# A minibinder at the methionine loop of WrbA

A loop methionine, flanked by nearby aspartates, is the most distinctive residue of this site on the putative flavodoxin protein WrbA from Bacillota. A 90-residue minibinder meets it with its second and fourth helices, while the binder's last few residues reach a group of aromatic side chains. All structures and outcomes described here are model predictions, not experimental results.

Target sequence: MKANVIFHSVCGNTYIMAKMIHEKLNGHGIDSSLFRVQDENIDKIAGMFEVAREHLDEIKAVPVASAKDALDCDYIFMGCPTYFGNVSGQMKLYMDSLCDFWVDAKLYGTKLISFTTCGTPEGGGDFCLGAINTFAHHMGMIPMPVPSNLIPGKSLPAYGLMHYTGDMSDLRPCEDAEKAISAIVEMVAGGRI

Starting binder sequence: SEEDEEHDREMRRLMRELVEVLKNGGDEREASKLFYAFRKAFRERLGKELSPEEAVRELRKLAGSEEEGEEMAEAYLEERALNMAAAIYS

Folding the sequences together gives this model.
Amino acid sequence: MKANVIFHSVCGNTYIMAKMIHEKLNGHGIDSSLFRVQDENIDKIAGMFEVAREHLDEIKAVPVASAKDALDCDYIFMGCPTYFGNVSGQMKLYMDSLCDFWVDAKLYGTKLISFTTCGTPEGGGDFCLGAINTFAHHMGMIPMPVPSNLIPGKSLPAYGLMHYTGDMSDLRPCEDAEKAISAIVEMVAGGRI
Amino acid sequence: SEEDEEHDREMRRLMRELVEVLKNGGDEREASKLFYAFRKAFRERLGKELSPEEAVRELRKLAGSEEEGEEMAEAYLEERALNMAAAIYS
């Protein structure tokens, strides 16, 4: 079983989620590689915000994804911050780079689990997850739900993994995000999804 | 409580320092650092994220005078505006 994690991140919150997913997949003995989507402006933006500088070096240490890194996976975890109720432009360019795999049906049957970070509930994070899932449909992939009742006493978004970062992006993924990620990775490892 | 008073002293110190940085020509990197440090201390004190209005209200209580409270509130809102794009880059 191979499960790659492909992410875009600037302020580090999407990176923290992606790293948690990757580490938990490996902890279950699943072959997993972690890739970042290229962002040519990341140094400029990180220069503006202390919150972005905190994880900049860690993000830049992650290998840049190319189109081939989406091949030969049973699972792809794909995530980016929510930009204006949509995927980031950088993630969209990566998605577009997979066009030949649509032509040749190379991703058909690959399972996709979307994730995003969003400043506030009003920021359209569900639309971002929806855009990733819609991309999956067009590619012949299978977008997987996140059961909203995975953590007792909590109501989770169903369309993918979501973390609300606050309007200054300084609410880092924490225990609740870890629990949601663990629940999904355990279902993957146990063949439940 | 004693723990609450210690948090209030640290928050007051950070905001006084932010006001001074902005008055002295505004080292943007230092201002952003102080702003985020204050936000972290505030979350630890109250256990939640606060709206800009709630933060301003708490800063007025934190200050040693009405004039200082308005000065701190102005500094906070100015720095918040400069960092607003962070919400998009989340």
């Amino acid at each position: 079983m191979k499960a790659n994690v492909i992410f875009h991140s600037v302020c580090g919150n999407t990176y923290i989620m992606a790293k948690m997913i990757h580490e938990k997949l490996n902890g279950h003995g699943i072959d997993s590689s972690l890739f970042r989507v290229q962002d040519e402006n990341i140094d400029k933006i990180a220069g503006m915000f202390e919150v972005a500088r905190e994880h900049l070096d860690e993000i830049k240490a992650v290998p840049v994804a190319s189109a081939k890194d989406a091949l030969d996976c049973d699972y792809i975890f794909m995530g980016c911050p929510t930009y204006f109720g949509n995927v980031s432009g950088q993630m969209k360019l990566y998605m577009d780079s997979l066009c030949d795999f649509w032509v040749d049906a190379k991703l058909y049957g690959t399972k996709l689990i979307s994730f995003t970070t969003c400043g506030t509930p009003e920021g359209g994070g569900d639309f971002c997850l929806g855009a990733i899932n819609t991309f999956a449909h067009h590619m012949g992939m299978i977008p997987m739900p996140v059961p909203s009742n995975l953590i007792p006493g909590k109501s989770l978004p169903a369309y993918g993994l979501m973390h609300y970062t606050g309007d200054m992006s300084d609410l880092r993924p924490c225990e609740d995000a870890e629990k949601a990620i663990s629940a999904i990775v355990e279902m993957v490892a146990g063949g439940r999804i | 409580s004693e723990e609450d008073e210690e948090h209030d002293r640290e928050m007051r110190r950070l905001m006084r320092e932010l006001v001074e940085v902005l008055k002295n020509g505004g080292d943007e990197r230092e201002a952003s650092k102080l702003f985020y440090a204050f936000r972290k201390a505030f979350r630890e004190r109250l256990g939640k994220e606060l709206s800009p209005e709630e933060a301003v209200r708490e800063l007025r209580k934190l200050a040693g005078s009405e004039e200082e409270g308005e000065e701190m509130a102005e500094a906070y809102l100015e720095e918040r505006a400069l960092n607003m794009a962070a919400a998009i880059y989340s």

Each round mutates the reference, the best design so far, and is compared with it. Mutations always refer to the binder.

## The helical face around target Met168 and Phe49

In round 1, the predicted binding outcome for Arg29Trp + Asn83Phe is a large loss. In the starting design, binder Arg29 on helix 2 rests against target Arg53 despite their like charges, and binder Asn83 on helix 4 lies against target Phe49. The variant cannot be placed reliably on the target, so there are no new contacts to explain the loss.

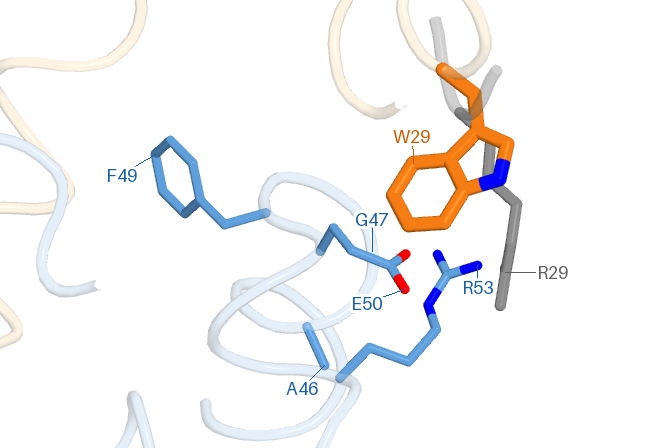
Arg29Trp near target Phe49, Glu50 and Arg53, with the old side chain in gray, the new one in orange and target residues in blue. Here and below, any dashes link polar atoms that lie close in one sampled model; some don't hold up in repeat predictions, and the text doesn't count them.

When Ser32Ala + Arg80Tyr is applied in round 2, predicted binding stays about the same. Alanine lacks the hydroxyl that bonds binder Ser32 to the backbone of target Glu50. On helix 4, tyrosine replaces a salt bridge to target Asp167 with a hydrogen bond and packing, and keeps contact with target Met168. The two mutations may be harmless or may offset each other.

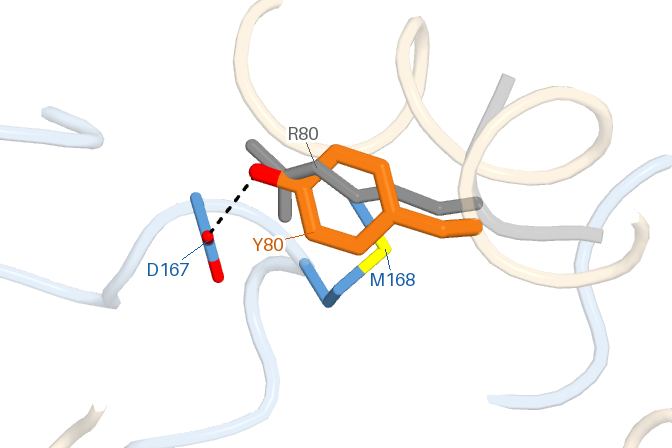
Arg80Tyr beside target Asp167 and Met168.

Ala85Phe + Tyr89Trp, in round 3, is a predicted loss for binding. The new phenylalanine only grazes target Phe49, while tryptophan keeps the tyrosine's target partners, Val10, Ile45, Phe49 and Tyr83. Nearby, binder Ala86 loses target Met168 and binder Ile88 loses target Tyr83. The larger rings gain no partners and may unsettle the end of helix 4.

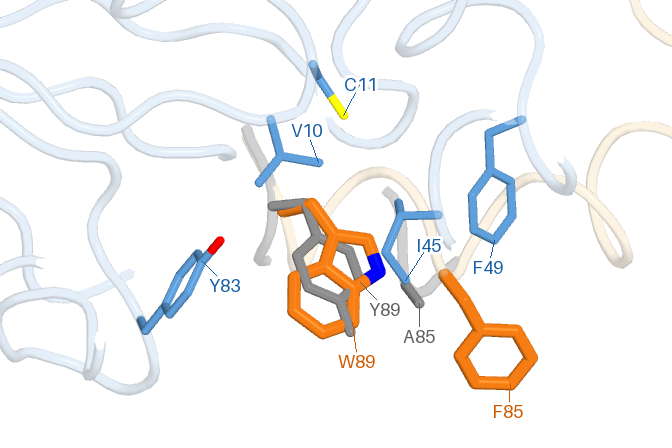
Ala85Phe + Tyr89Trp among target Val10, Ile45, Phe49 and Tyr83.

Round 4 brings Arg29Ala + Arg80Gly, which seems to hurt predicted binding. Alanine removes the like-charge pairing with target Arg53 and bonds to it through the backbone. Glycine gives up the salt bridge to target Asp167 and most contact with target Met168. Reduced packing, or glycine's tendency to loosen a helix, could outweigh any electrostatic relief.

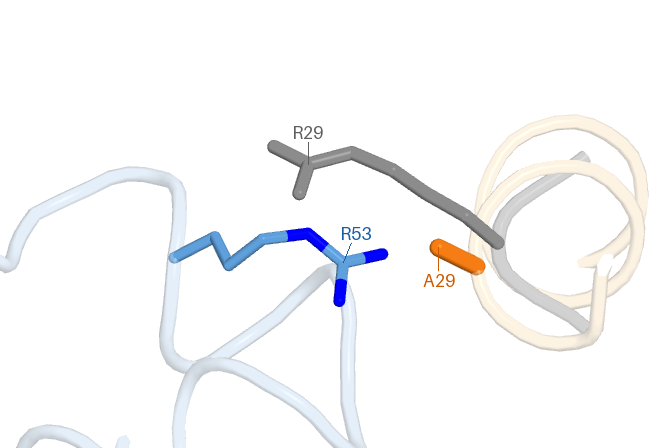
Arg29Ala next to target Arg53.

Round 5 evaluates Lys33His + Tyr36Leu, which neither helps nor hurts computed binding. On helix 2, histidine keeps little of the lysine's contact with target Glu50. Leucine still meets target Glu50, Val51 and Asp170, but forfeits the tyrosine's packing and hydrogen bond with target Met168. A new salt bridge from binder Arg29 to target Glu50 may compensate.

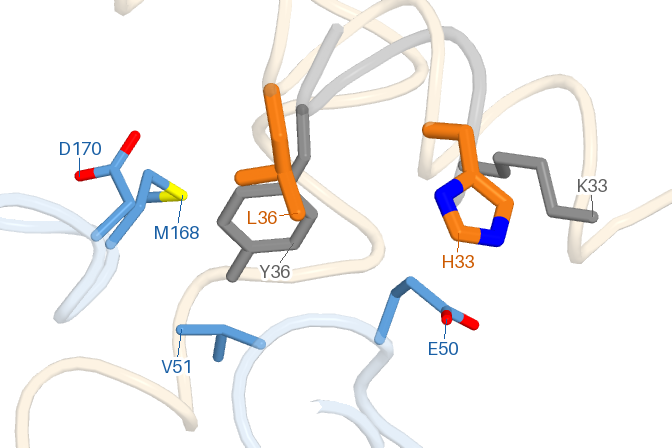
Lys33His + Tyr36Leu with target Glu50, Val51, Met168 and Asp170.

When Arg80Asn + Ala87His is modelled in round 6, the stability of the complex is essentially unaffected. The short, neutral asparagine loses the salt bridge to target Asp167. Histidine keeps the alanine's contact with that aspartate, bonds to its backbone and reaches target Gly119, so one position may recover what the other gives up.

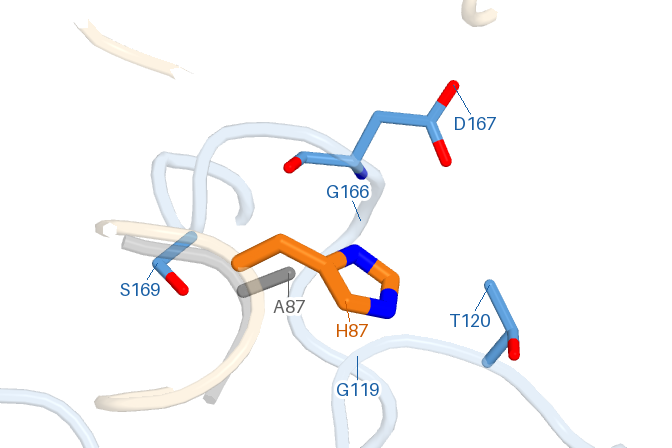
Ala87His near target Gly119, Asp167 and Ser169.

For Tyr36Trp + Arg80His in round 7, the predicted outcome is a large loss. Tryptophan leaves target Met168 and Asp170 and meets target Glu54, while histidine holds target Asp167 by a hydrogen bond in place of a salt bridge. Leucine at binder position 36 also gives up the methionine, with no net penalty, so the bulk of the indole is a plausible cause, though the histidine may contribute.

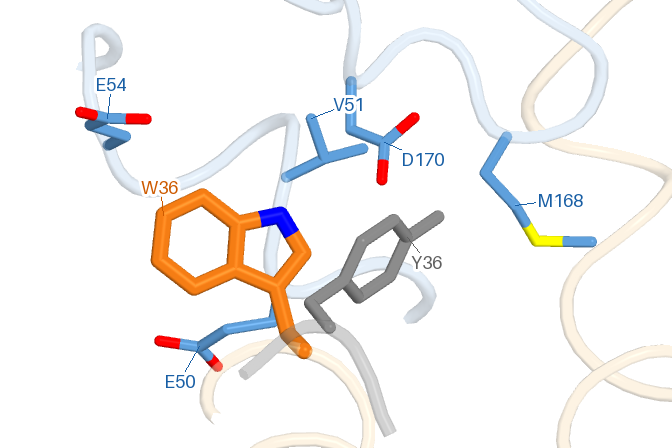
Tyr36Trp among target Glu50, Val51, Glu54, Met168 and Asp170.

## The aromatic patch and the binder's C-terminus

When Lys33Arg + Ile88Phe is applied in round 8, binding is expected to strengthen. The partners are unchanged: arginine lies against target Glu50, and phenylalanine against target Tyr83 and Phe84. A flat ring may fit this aromatic pair better than a branched chain does, although neither mutation is tested alone. Both are carried forward, and this variant replaces the starting design as the reference.

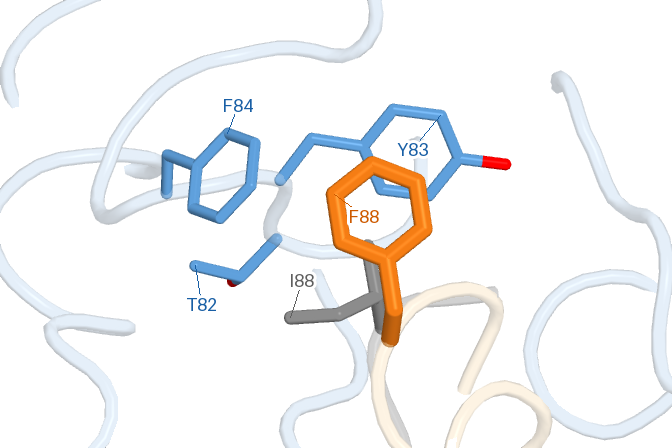
Ile88Phe beside target Thr82, Tyr83 and Phe84.

Arg80Met + Phe88Trp, in round 9, is a loss for modelled binding. Methionine keeps contact with target Met168 but cannot form a salt bridge to target Asp167, which also loses its bridge from binder Arg39. Tryptophan touches target Phe84 but no longer target Tyr83. Weaker charge pairing and a poorer ring fit could both contribute.

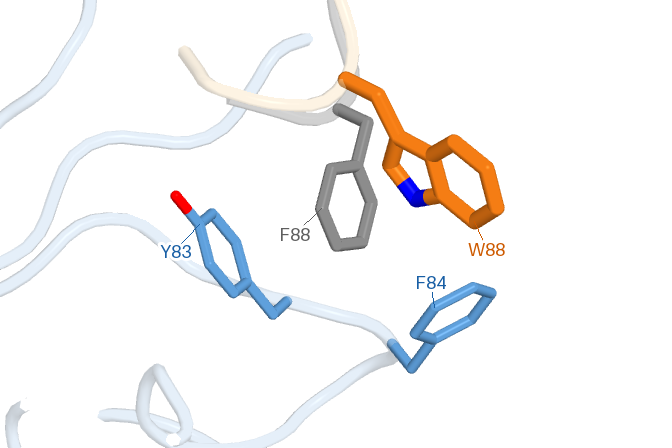
Phe88Trp with target Tyr83 and Phe84.

Round 10 brings Arg39Lys + Ala87Leu, which appears to weaken predicted binding. Binder Arg39 bridges target Asp167 and Asp170 with its broad guanidinium group, whereas lysine pairs only with the latter. Leucine reaches target Gly119, as histidine does in round 6, but offers no hydrogen bond. Lost polar contact therefore seems a likelier cause than size alone.

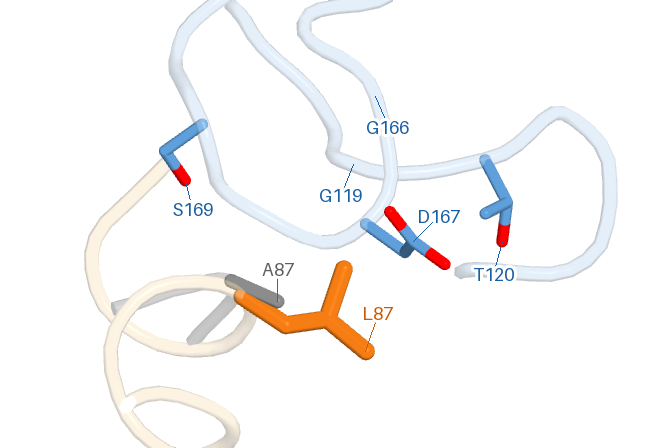
Ala87Leu near target Gly119, Asp167 and Ser169.

Round 11 evaluates Asn83Tyr + Ser90Phe, which hurts computed binding. Binder Ser90, the last residue, forms hydrogen bonds with target Asn13, Thr117 and Ser169. Phenylalanine exchanges these for largely nonpolar contacts, including target Cys11, Ile45 and Phe49, while the new tyrosine adds target Val51 and Met168. The binder shifts, and its Tyr36 loses target Met168. The added packing apparently does not repay the disruption.

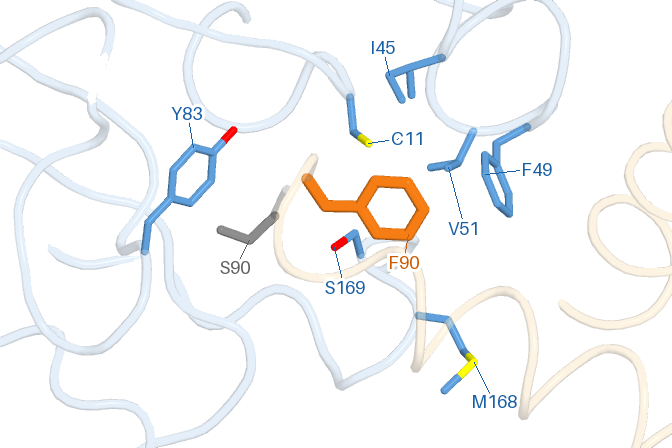
Ser90Phe among target Cys11, Ile45, Phe49, Val51 and Ser169.

## The acidic loop and its surroundings

When Glu49Gln + Arg80Tyr is modelled in round 12, the complex is stabilized. Binder Glu49, in a loop, holds a negative charge near target Asp167 and Asp170, and glutamine removes it. Tyrosine again bonds to target Asp167 and lies against target Met168. Because the same tyrosine brings no net gain in round 2, relief of repulsion is an attractive explanation, but the other mutations differ between the rounds. Both mutations enter the reference.

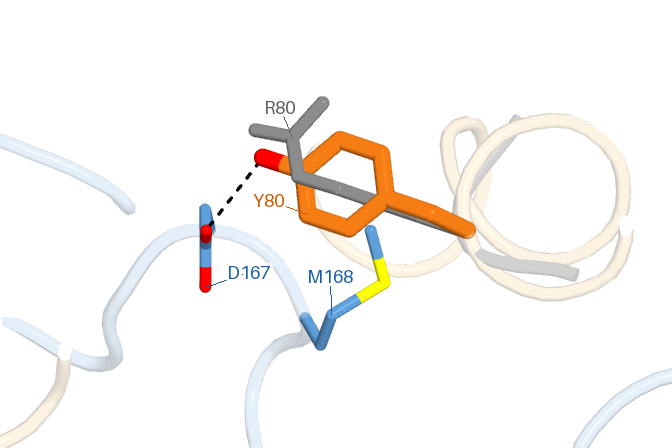
Arg80Tyr with target Asp167 and Met168.

For Arg29Met + Ala86Glu in round 13, the predicted outcome against the reference is a loss. Methionine still touches target Arg53, but the backbone hydrogen bond is gone. Glutamate stays against target Phe49 and loses the alanine's backbone bond to target Ser169. A carboxylate probably suits this spot poorly, with an aromatic ring and an acidic loop as neighbours.

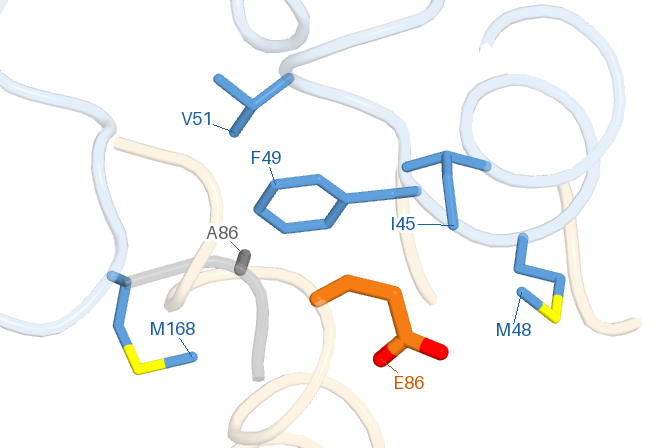
Ala86Glu near target Ile45, Phe49, Val51 and Met168.

When Ala85Gly + Ser90Asn is applied in round 14, binding is expected to remain much the same. Binder position 85 only brushes target Phe49 with either residue. Asparagine preserves the backbone bonds to target Asn13, Thr117 and Ser169 and adds bonds to target Thr82 and Thr117. Losses elsewhere, including the contact of binder Tyr89 with target Tyr83, may cancel these additions. Neither mutation is kept.

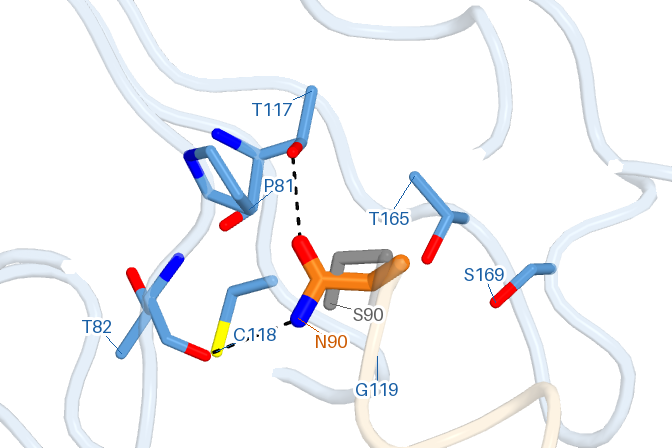
Ser90Asn among target Pro81, Thr82, Thr117, Thr165 and Ser169.

Phe35Leu + Leu50Pro, in round 15, is a predicted gain for binding. Leucine on helix 2 keeps the contact with target Met168, and proline just reaches target Asp167 from a loop position that had no steady partner. The adjacent binder Gln49 now bonds to target Asp170 and touches target Leu171, while binder Asn83 gains target Met168. Proline may steady the loop, though the same glutamine contacts appear in round 14 without a gain. Both mutations join the reference.

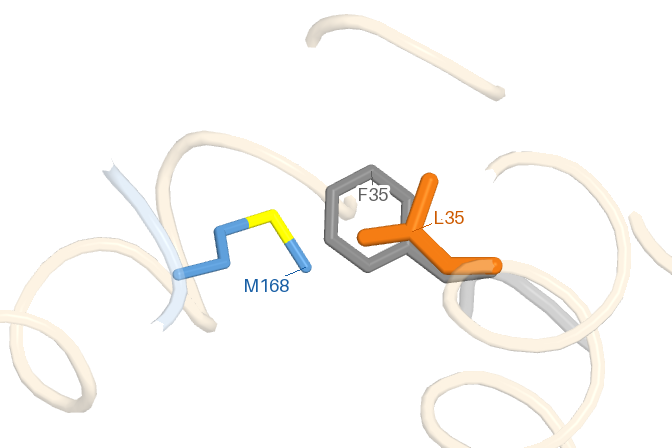
Phe35Leu beside target Met168.

Round 16 brings Tyr36Arg + Tyr89Arg, which seems to hurt predicted binding severely. Binder position 36 loses target Glu50 and Met168, including the hydrogen bond to the methionine's backbone, and binder position 89 loses target Phe49. Flexible, charged chains now lie against target Val51, Val10 and Ile45, where they are probably poor substitutes for aromatic rings.

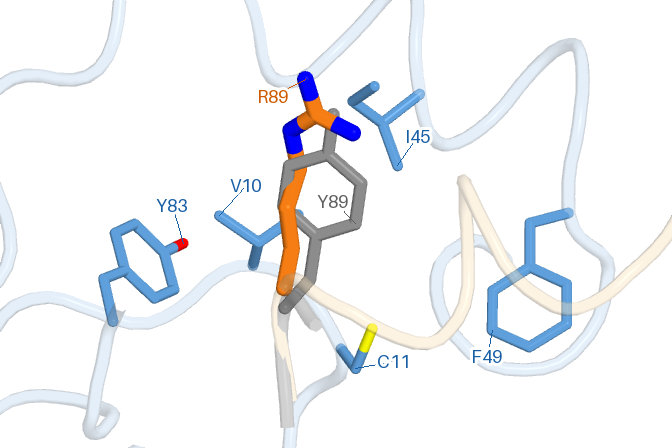
Tyr89Arg among target Val10, Ile45, Phe49 and Tyr83.

## The interface as a whole

The best design overall is that of round 15, which carries Lys33Arg + Phe35Leu + Glu49Gln + Leu50Pro + Arg80Tyr + Ile88Phe. Its predicted binding is far better than that of the starting design, and its interface is modelled with confidence.

Final binder sequence: SEEDEEHDREMRRLMRELVEVLKNGGDEREASRLLYAFRKAFRERLGKQPSPEEAVRELRKLAGSEEEGEEMAEAYLEEYALNMAAAFYS

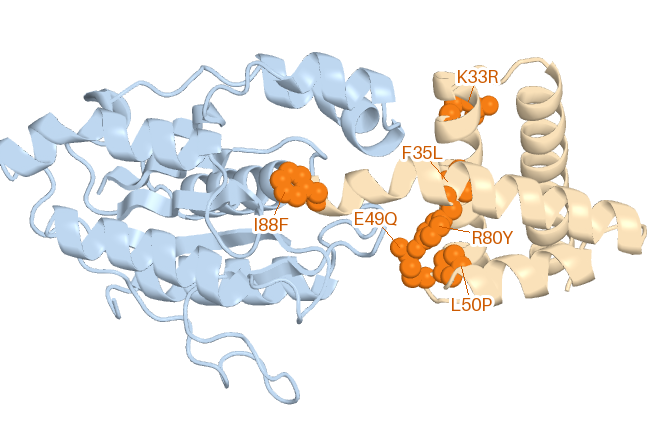
The final complex, with the target in pale blue, the binder in pale orange and side chains that differ from the start as orange spheres.

The predictions favor a binder that surrounds target Met168 with packing groups, here Leu35, Tyr36, Tyr80, Asn83 and Ala86. Target Asp167 and Asp170 are best met by positive or neutral polar partners: binder Arg39 and Arg43 for salt bridges, and binder Gln49 and Tyr80 for hydrogen bonds, with proline following the glutamine. At the aromatic patch, the favored binder residues are Phe88, against target Tyr83 and Phe84, and Tyr89, against target Val10, Ile45, Phe49 and Tyr83. A small polar residue, serine or asparagine, preserves the hydrogen bonds at binder position 90.

Because the mutations come in pairs, warnings about single positions remain inferences. The predictions favor keeping binder Arg29 and Asn83, and avoiding acidic residues at binder positions 49 and 86, tryptophan at 36, 88 or 89, a bulky ring at 90, and arginine in place of the tyrosines at 36 and 89.